This site asks a binder to satisfy the backbone hydrogen bonds along the edge of a β-strand while covering the largely nonpolar helices on either side of it. The target is a UspA domain-containing protein from Paniceae, and the binder is a 71-residue minibinder. All structures and outcomes here are computed, and none comes from an assay.

Target sequence: MQAAAADDKIYLVMGGSEIHCYISLGWALRNVPLHKTLVLVHVFRPCKDCLLVFSLRLELPSNDFHVSARENILTSFELYVRICARKKVRAEKLIVENDDVVAALLDLIVQHQITTLILSSVIDR

Starting binder: MEEELEIEEEEFSKEGTFFTLENLRKLLKAMVKSSSKPRVIIISEGFYLLFSKDKDKPNKFSVEKVPFDAQ

Predicted starting complex, target first:
């Protein structure tokens, strides 16, 4: 039932630097069977990715900063999805918020019944 | 060729990988004890690591280091 759907998807964690994202995406596009869907996963860390929000020099209104950081991630993921489309690979986006990346990945593995997970060796930014 | 999951942080800290995060928290807690034969692929520069679960051992992953093809 749901297990067959889970086998149709391969999850690629996109983080770290842009260069490593391209390396990981390029590898996945060459090695993932074309009939499978590539799920582009990002764990957005609200407190860490918005560290400037906590800066005492900027402690005033940094919700724009959090929104901007998240919007930048969304824009990059639209580019990655278009790259997948050029290679005729179906792509989906999966962005979650959690300051603990490992905890987020554990939850996703359970929630989505992930069987294949691809990560870069450099995940922090 | 089969290696146990107990990956020491020192062996992987040089690569700057999430494995330094407590061996990627015990390789995502033995990939959540799944019976569906999970695979975890860690992509580095010039090679990737393939972690695949042996159905015979609940906490054991086989580890293969595969260089990228000469491309």
């Amino acid at each position: 039932m749901q297990a067959a759907a889970a086998d149709d998807k391969i999850y690629l964690v996109m983080g770290g630097s842009e260069i490593h994202c391209y390396i990981s995406l390029g590898w996945a596009l060459r090695n993932v069977p074309l009939h499978k869907t590539l799920v582009l996963v990002h764990v957005f860390r609200p407190c860490k990715d918005c560290l400037l929000v906590f800066s005492l020099r900027l402690e005033l209104p940094s919700n724009d900063f959090h929104v901007s950081a998240r919007e930048n991630i969304l824009t990059s993921f639209e580019l990655y999805v278009r790259i997948c489309a050029r290679k005729k690979v179906r792509a989906e986006k999966l962005i979650v918020e959690n300051d603990d990346v490992v905890a987020a990945l554990l939850d996703l593995i359970v929630q989505h019944q992930i069987t294949t997970l691809i990560l870069s060796s450099v995940i922090d930014r | 060729m089969e290696e146990e999951l107990e990956i020491e942080e020192e062996e992987f800290s040089k690569e700057g990988t999430f494995f330094t995060l407590e061996n990627l928290r015990k390789l995502l807690k033995a990939m959540v004890k799944s019976s569906s034969k999970p695979r975890v692929i860690i992509i580095s520069e010039g090679f990737y690591l393939l972690f695949s679960k042996d159905k015979d051992k609940p906490n054991k992953f086989s580890v293969e280091k595969v260089p990228f093809d000469a491309q």

At the start, the binder's first strand pairs with target residues 115–121 through Arg39, Ile41 and Ile43. Binder Met31, on the helix, rests against target Ile109, Ile114, Thr115 and Leu117.

## Design 1: helix and first strand

When Arg25→Gln + Arg39→Tyr + Ile41→Arg is modeled, the complex is greatly destabilized. No reliable pose emerges. Binder residue 25 has no steady contact, and 39 bonds through its backbone, but Ile41 packs against target Trp27 and Ile118. A charge in that nonpolar spot is the likeliest cause, though it is not isolated.

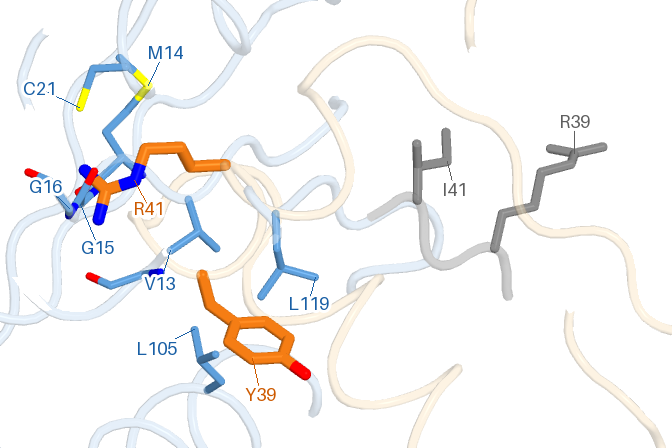
Ile41→Arg + Arg39→Tyr laid onto the earlier pose near target Leu105, Leu119 and Ile123, with old side chains gray, new ones orange and target residues blue. Throughout, dashed lines are the polar contacts of just the one model drawn; the description keeps to bonds found in a majority of the models.

## Design 2: loop and tail

For Phe18→Val + Gln71→Pro, the predicted call is essentially no difference. Binder residue 18 loses its packing on target Ser120, and 71 has no steady contact either way. The aromatic ring appears dispensable, and the starting binder remains the current lead.

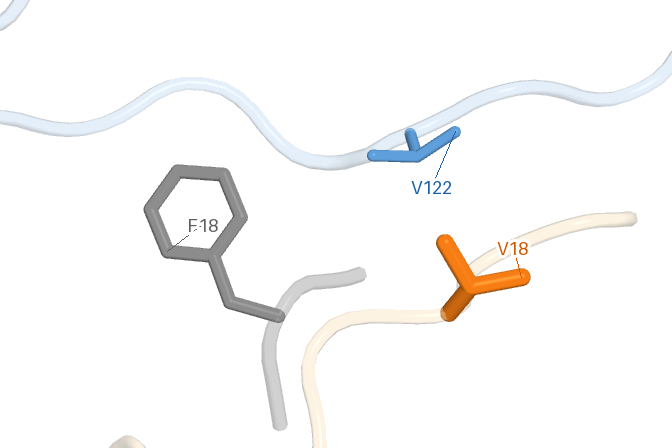
Phe18→Val near target Val122, with the old binder laid onto the new pose.

## Design 3: two nonpolar contacts

The Met31→Val + Ile43→Leu variant is predicted to bind more weakly than the current lead. It cannot be placed confidently. Valine may fall short of the patch that binder Met31 reaches, while leucine, less suited to strands than isoleucine, may fit poorly against target Ser24 and Trp27.

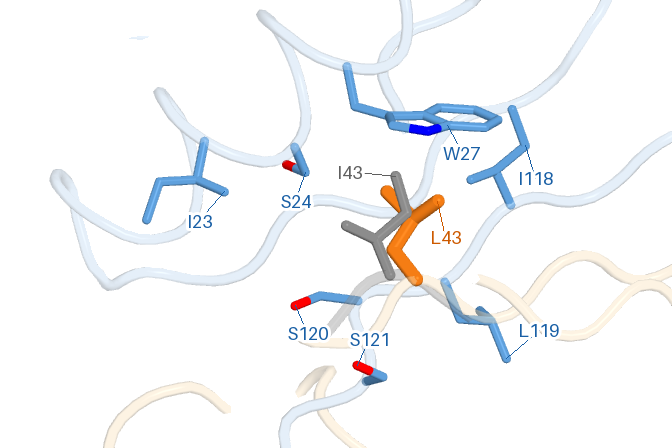
Ile43→Leu beside target Ser24, Trp27 and Ile118.

## Design 4: positions 34 and 39

Ser34→Ile + Arg39→Glu is a keeper, predicted to bind better. Binder Glu39 retains the backbone bonds to target Thr115 and Leu117, and Ile34, like the serine, has no steady contact. These contacts do not explain the gain. Both substitutions enter the current lead.

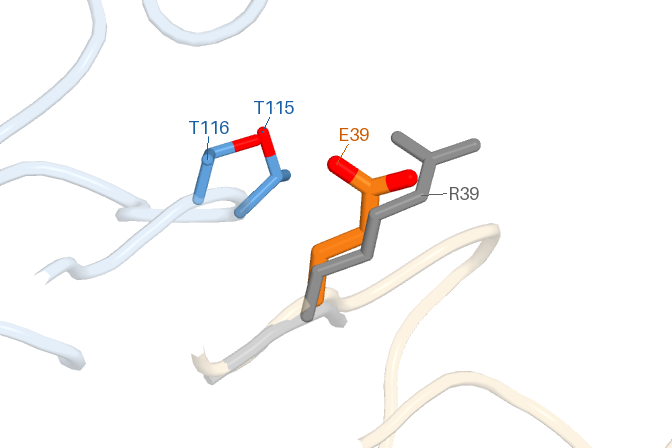
Arg39→Glu beside target Thr115 and Thr116.

## Design 5: two loops

The computed binding call for Glu15→His + Lys37→Tyr is no real change. Binder residue 15 stays out of steady contact, and 37 only grazes target Thr115 as either residue. Both seem peripheral, and neither substitution is kept.

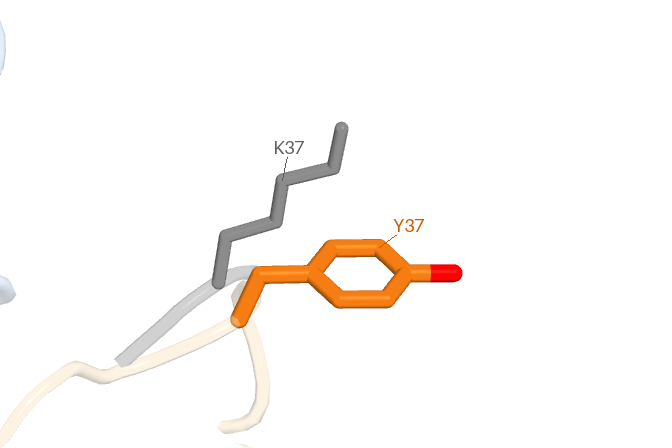
Lys37→Tyr, with no target residue near enough to draw.

## Design 6: polar side chains

After Phe18→Asp + Ile43→Asn, predicted affinity is lower. Binder Asp18 gives up packing on target Ser121 and Ile123. Asn43 keeps part of the strand pairing but leaves target Ser24, Trp27 and Ile118. The pose shifts, and binder Phe68 also loses Trp27. Uncovering this mostly nonpolar surface plausibly outweighs new contacts elsewhere.

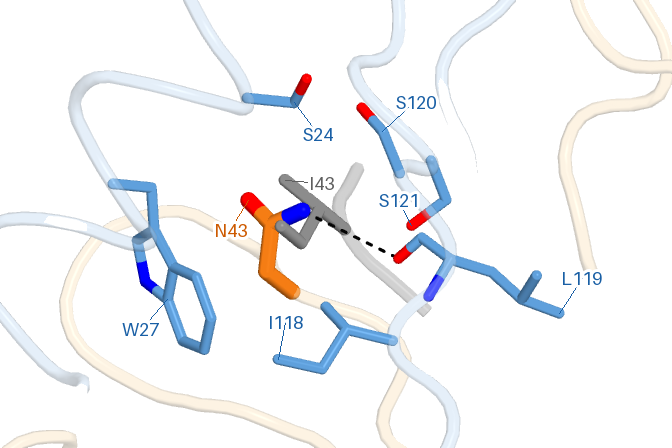
Ile43→Asn among target Ser24, Trp27, Ile118 and Ser120.

## Design 7: the helix face

Modeling Leu28→Thr + Met31→His greatly destabilizes the complex. No dependable pose remains. In the current lead, binder Leu28 and Met31 both cover target Ile109, so making both more polar probably undermines the helix's hydrophobic contact.

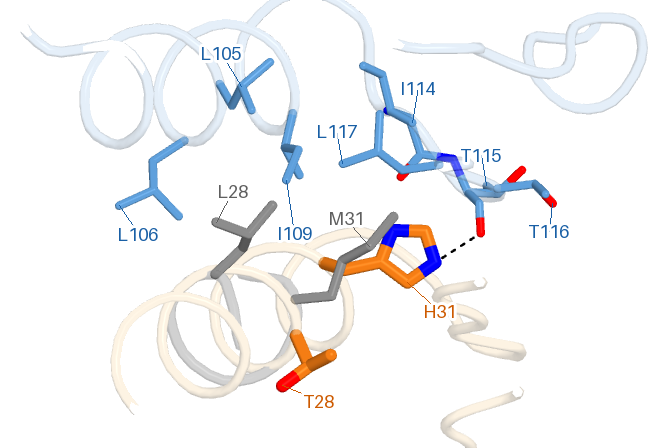
Met31→His + Leu28→Thr near target Ile109, Ile114 and Leu117.

## Design 8: positions 29 and 40

For Lys29→Tyr + Val40→Glu, the predicted call is much worse. The binder finds no convincing placement. Its Lys29 normally touches target Leu106, and Val40 brushes target Leu117 and Leu119. A carboxylate beside those leucines would be costly to desolvate, although the tyrosine may also contribute.

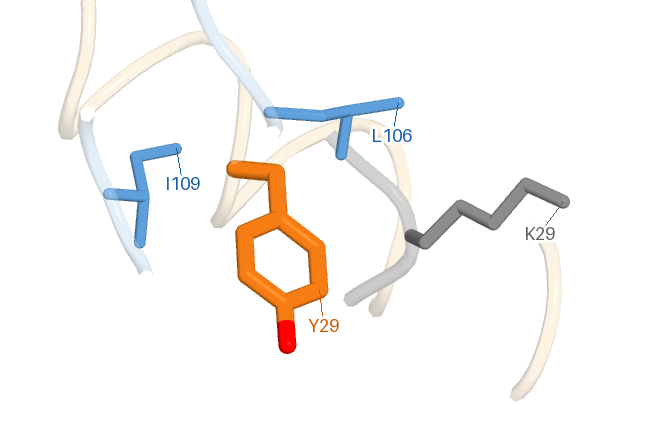
Lys29→Tyr laid onto the earlier pose, near target Leu106 and Ile109.

## Design 9: loop and both strands

The Phe18→Ala + Ile43→Val + Ser52→Thr variant is predicted to bind more strongly than the current lead. Binder Val43 preserves the strand pairing and packing on target Ser24 and Trp27, while trading Ile118 for Ile23. Binder Glu45 also reaches target Ile23. Ala18 makes only glancing contact, and Thr52 has no steady partner. The shorter β-branched side chain at 43 may seat better, but the credit is shared, and all three carry forward.

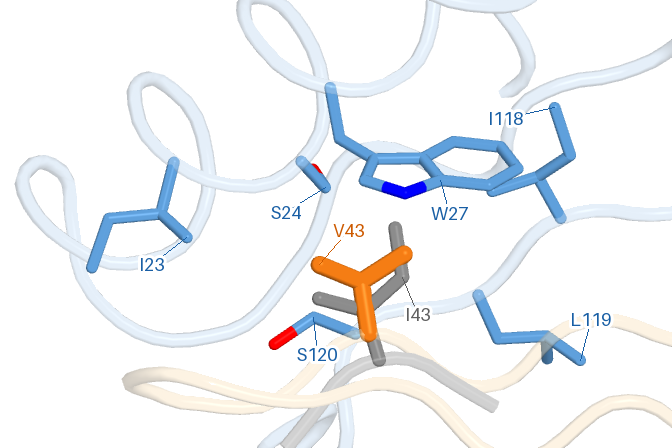
Ile43→Val facing target Ile23, Ser24 and Trp27.

## Design 10: along the paired strand

Ile41→Met + Val43→Leu is dropped, with weaker predicted binding. The backbone bonds survive, but binder Met41 loses target Trp27, and Leu43 trades target Ile23 for Ile118. As the pose shifts, binder Glu45 loses target His20 and Ile23. Both substitutions remove β-branching, which may matter more here than added reach.

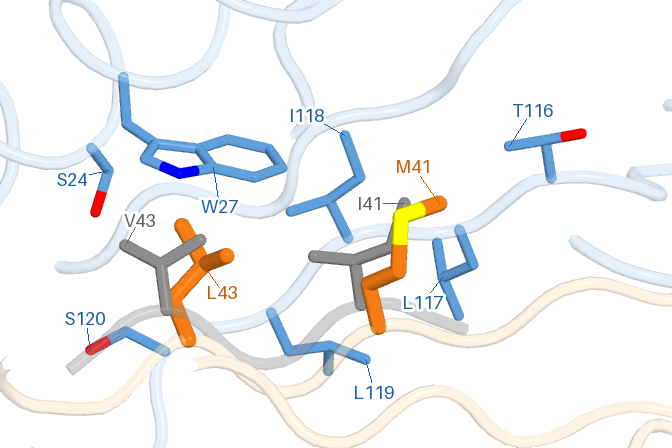
Val43→Leu + Ile41→Met near target Trp27 and Ile118.

## Design 11: loop, helix and strand

The computed binding call for Thr17→Ser + Met31→Asp + Val43→Ile is a large loss. No credible pose is found. Binder Thr17 is marginal to the interface, and earlier leads accommodate Ile43. Suspicion therefore falls on Asp31, which would put a charge against target Ile109 and Ile114.

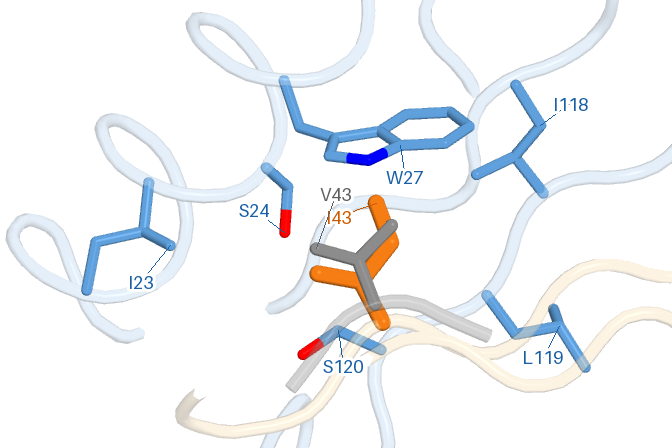
Val43→Ile beside target Ile23, Ser24 and Trp27.

## Design 12: positions 12 and 39

After Phe12→Arg + Glu39→Tyr, predicted affinity is about the same. Binder Arg12 loses target Ser121, while a shifted pose brings binder Phe19 onto target Leu105 and Leu119. Tyr39 reproduces the glutamate's backbone bonds and packing on target Thr116. Neither is kept, but this tolerance at 39 further implicates Arg41 in design 1.

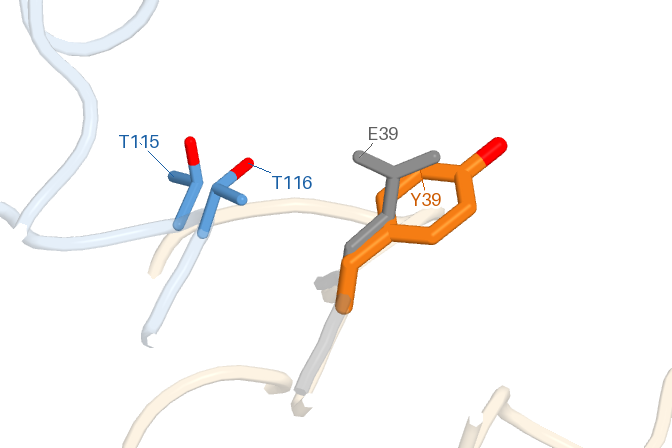
Glu39→Tyr beside target Thr115 and Thr116.

## Design 13: positions 21, 45 and 48

When Leu21→Asn + Glu45→Gln + Tyr48→Trp is modeled, the complex is essentially unaffected. Binder Gln45 keeps target Ile23 but loses the hydrogen bond to His20. Binder Trp48 still meets target Trp27, and 21 has no steady contact. The His20 bond may be expendable, or offset by new packing in the shifted pose. The current lead stands.

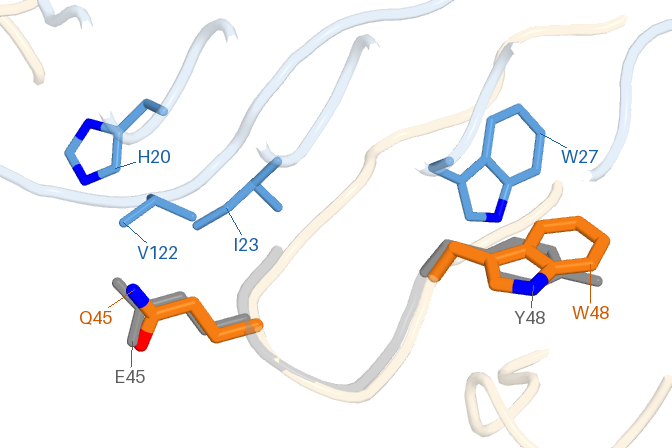
Glu45→Gln + Tyr48→Trp near target His20, Ile23 and Trp27.

## Design 14: three nonpolar substitutions

For Leu21→Ile + Arg25→Leu + Val43→Met, the predicted call is worse. Neither helix position engages the target. Binder Met43 reaches target Ile118 and Ser120, but the pose shifts, Met43 and Glu45 both lose target Ile23, and the His20 bond breaks. As in design 10, a longer side chain at 43 may displace this end of the strand.

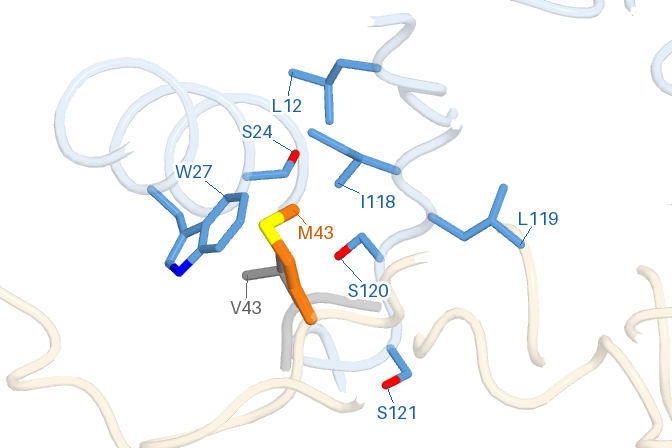
Val43→Met among target Ser24, Trp27, Ile118 and Ser120.

## Design 15: charges on the helix

The Lys26→Arg + Val32→Glu variant is predicted to be a stronger binder than the current lead. Binder Arg26 gains packing on target Leu106, while 32 remains without steady contact. The pose shifts, setting binder Phe19, Asn23 and Leu27 against target Leu119, Val102 and Ile109, respectively, and breaking the His20 bond. Similar contacts arise in design 13 without benefit, so they are at most a partial explanation. Both substitutions stay.

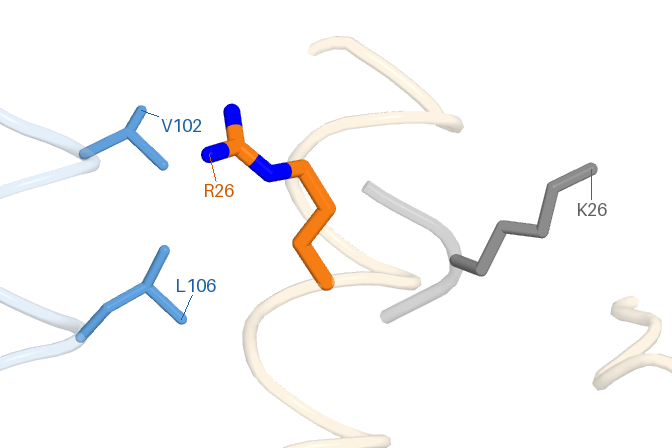
Lys26→Arg near target Val102 and Leu106, with the old binder laid onto the new pose.

## Design 16: helix and second strand

Asn23→Glu + Lys29→Gln + Tyr48→Arg is dropped, as it is predicted to bind worse. Binder Glu23 keeps target Val102 and adds a salt bridge to Arg125, while the backbone of binder Ala18 bonds to target Ser121 and Arg125. Residue 29 has no steady contact. Binder Arg48 still touches target Trp27, so the loss is not evident from the contacts, though arginine may be a poorer partner there than an aromatic ring.

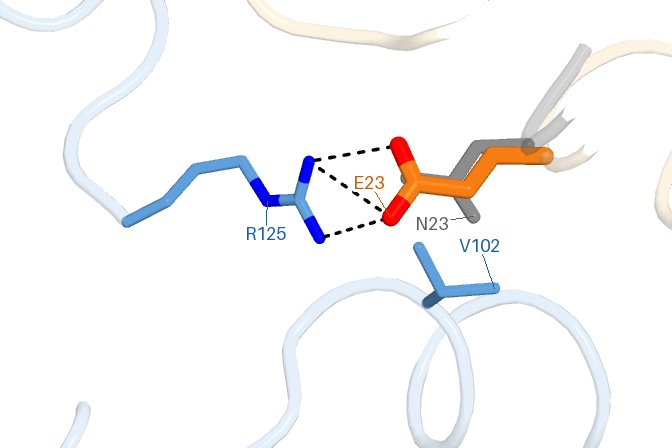
Asn23→Glu beside target Val102 and Arg125.

## Design 17: positions 23, 35 and 42

The computed binding call for Asn23→Glu + Ser35→Thr + Ile42→Val is a gain. The salt bridge and Ala18 backbone bonds recur, and binder Glu45 regains target His20. Binder Thr35 keeps target Thr115, and Val42 keeps target Leu119 and Ser121. Glu23 plausibly helps, which would place design 16's loss with its other substitutions. All three join the current lead.

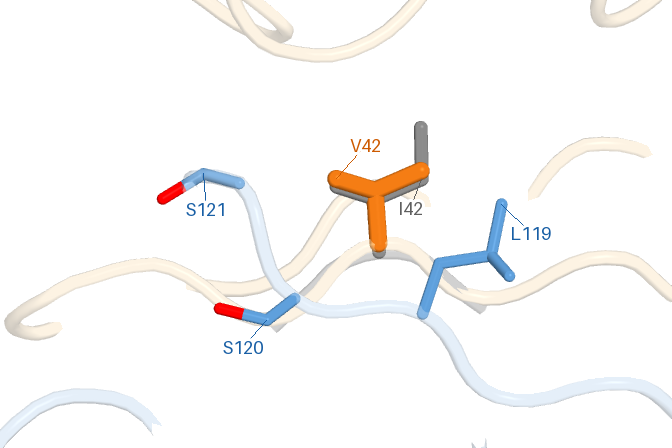
Ile42→Val beside target Leu119, Ser120 and Ser121.

## Design 18: loop, strand and tail

After Thr17→Glu + Val40→Ile + Ala70→Pro, predicted affinity is higher. Binder Ile40 maintains nonpolar packing on target Leu119, and Pro70 newly meets target Ile23. Binder Asp69 gains a backbone hydrogen bond to target Arg30, and Met31 adds target Thr116. Glu17 has no steady contact, and the His20 bond disappears. Proline may steady the tail against the target, though its share is not isolated. All three are kept.

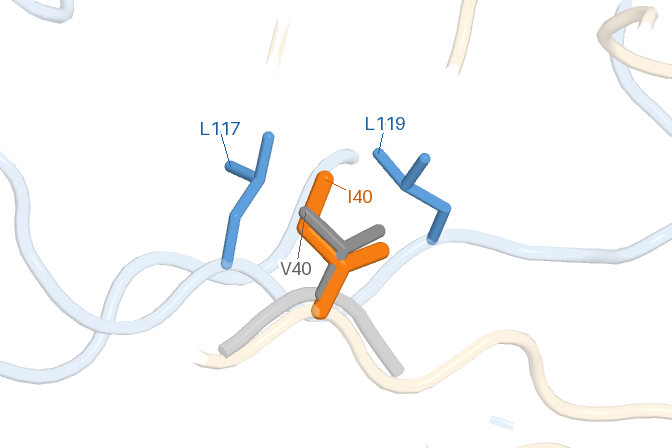
Val40→Ile beside target Leu117 and Leu119.

## The resulting binder

Design 18 is the best overall, with a confidently modeled interface and far better predicted binding than the start.

Final binder: MEEELEIEEEEFSKEGEAFTLEELRRLLKAMEKITSKPEIIVVSEGFYLLFTKDKDKPNKFSVEKVPFDPQ

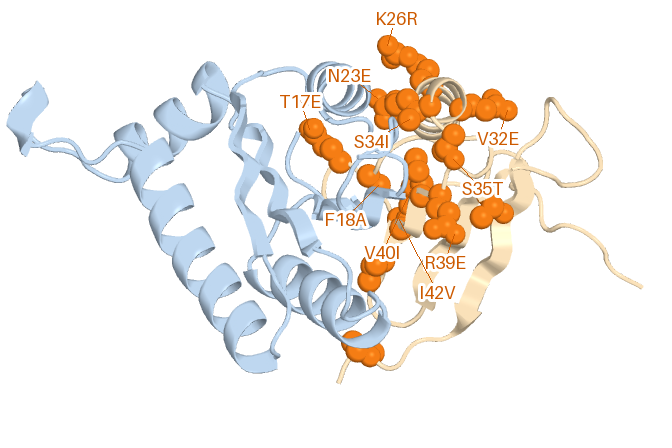
The final complex, with the target pale blue, the binder pale orange and side chains that differ from the start as orange spheres.

## What the target wants

The predictions favor a binder strand paired through positions 39, 41 and 43 with target Thr115, Leu117, Leu119 and Ser121. Position 39 accepts varied side chains, while 40–43 do best with nonpolar, β-branched ones. Ile41 and the compact Val43 face target Trp27, which binder Tyr48 and Phe68 also cover.

On the other side, the models favor hydrophobic cover of target Val102, Leu105, Leu106 and Ile109, supplied by binder Phe19, Leu27, Met31 and Ile34. Every design replacing Met31 fares worse, although each carries other substitutions. At the edges, the preferred design pairs binder Glu23 with target Arg125 and rests Pro70 on target Ile23, while the bond to target His20 appears optional.

The predictions argue against charge at binder positions 31, 40 and 41, against leucine, methionine or asparagine at 43 and, more tentatively, against giving up the aromatic ring at 48.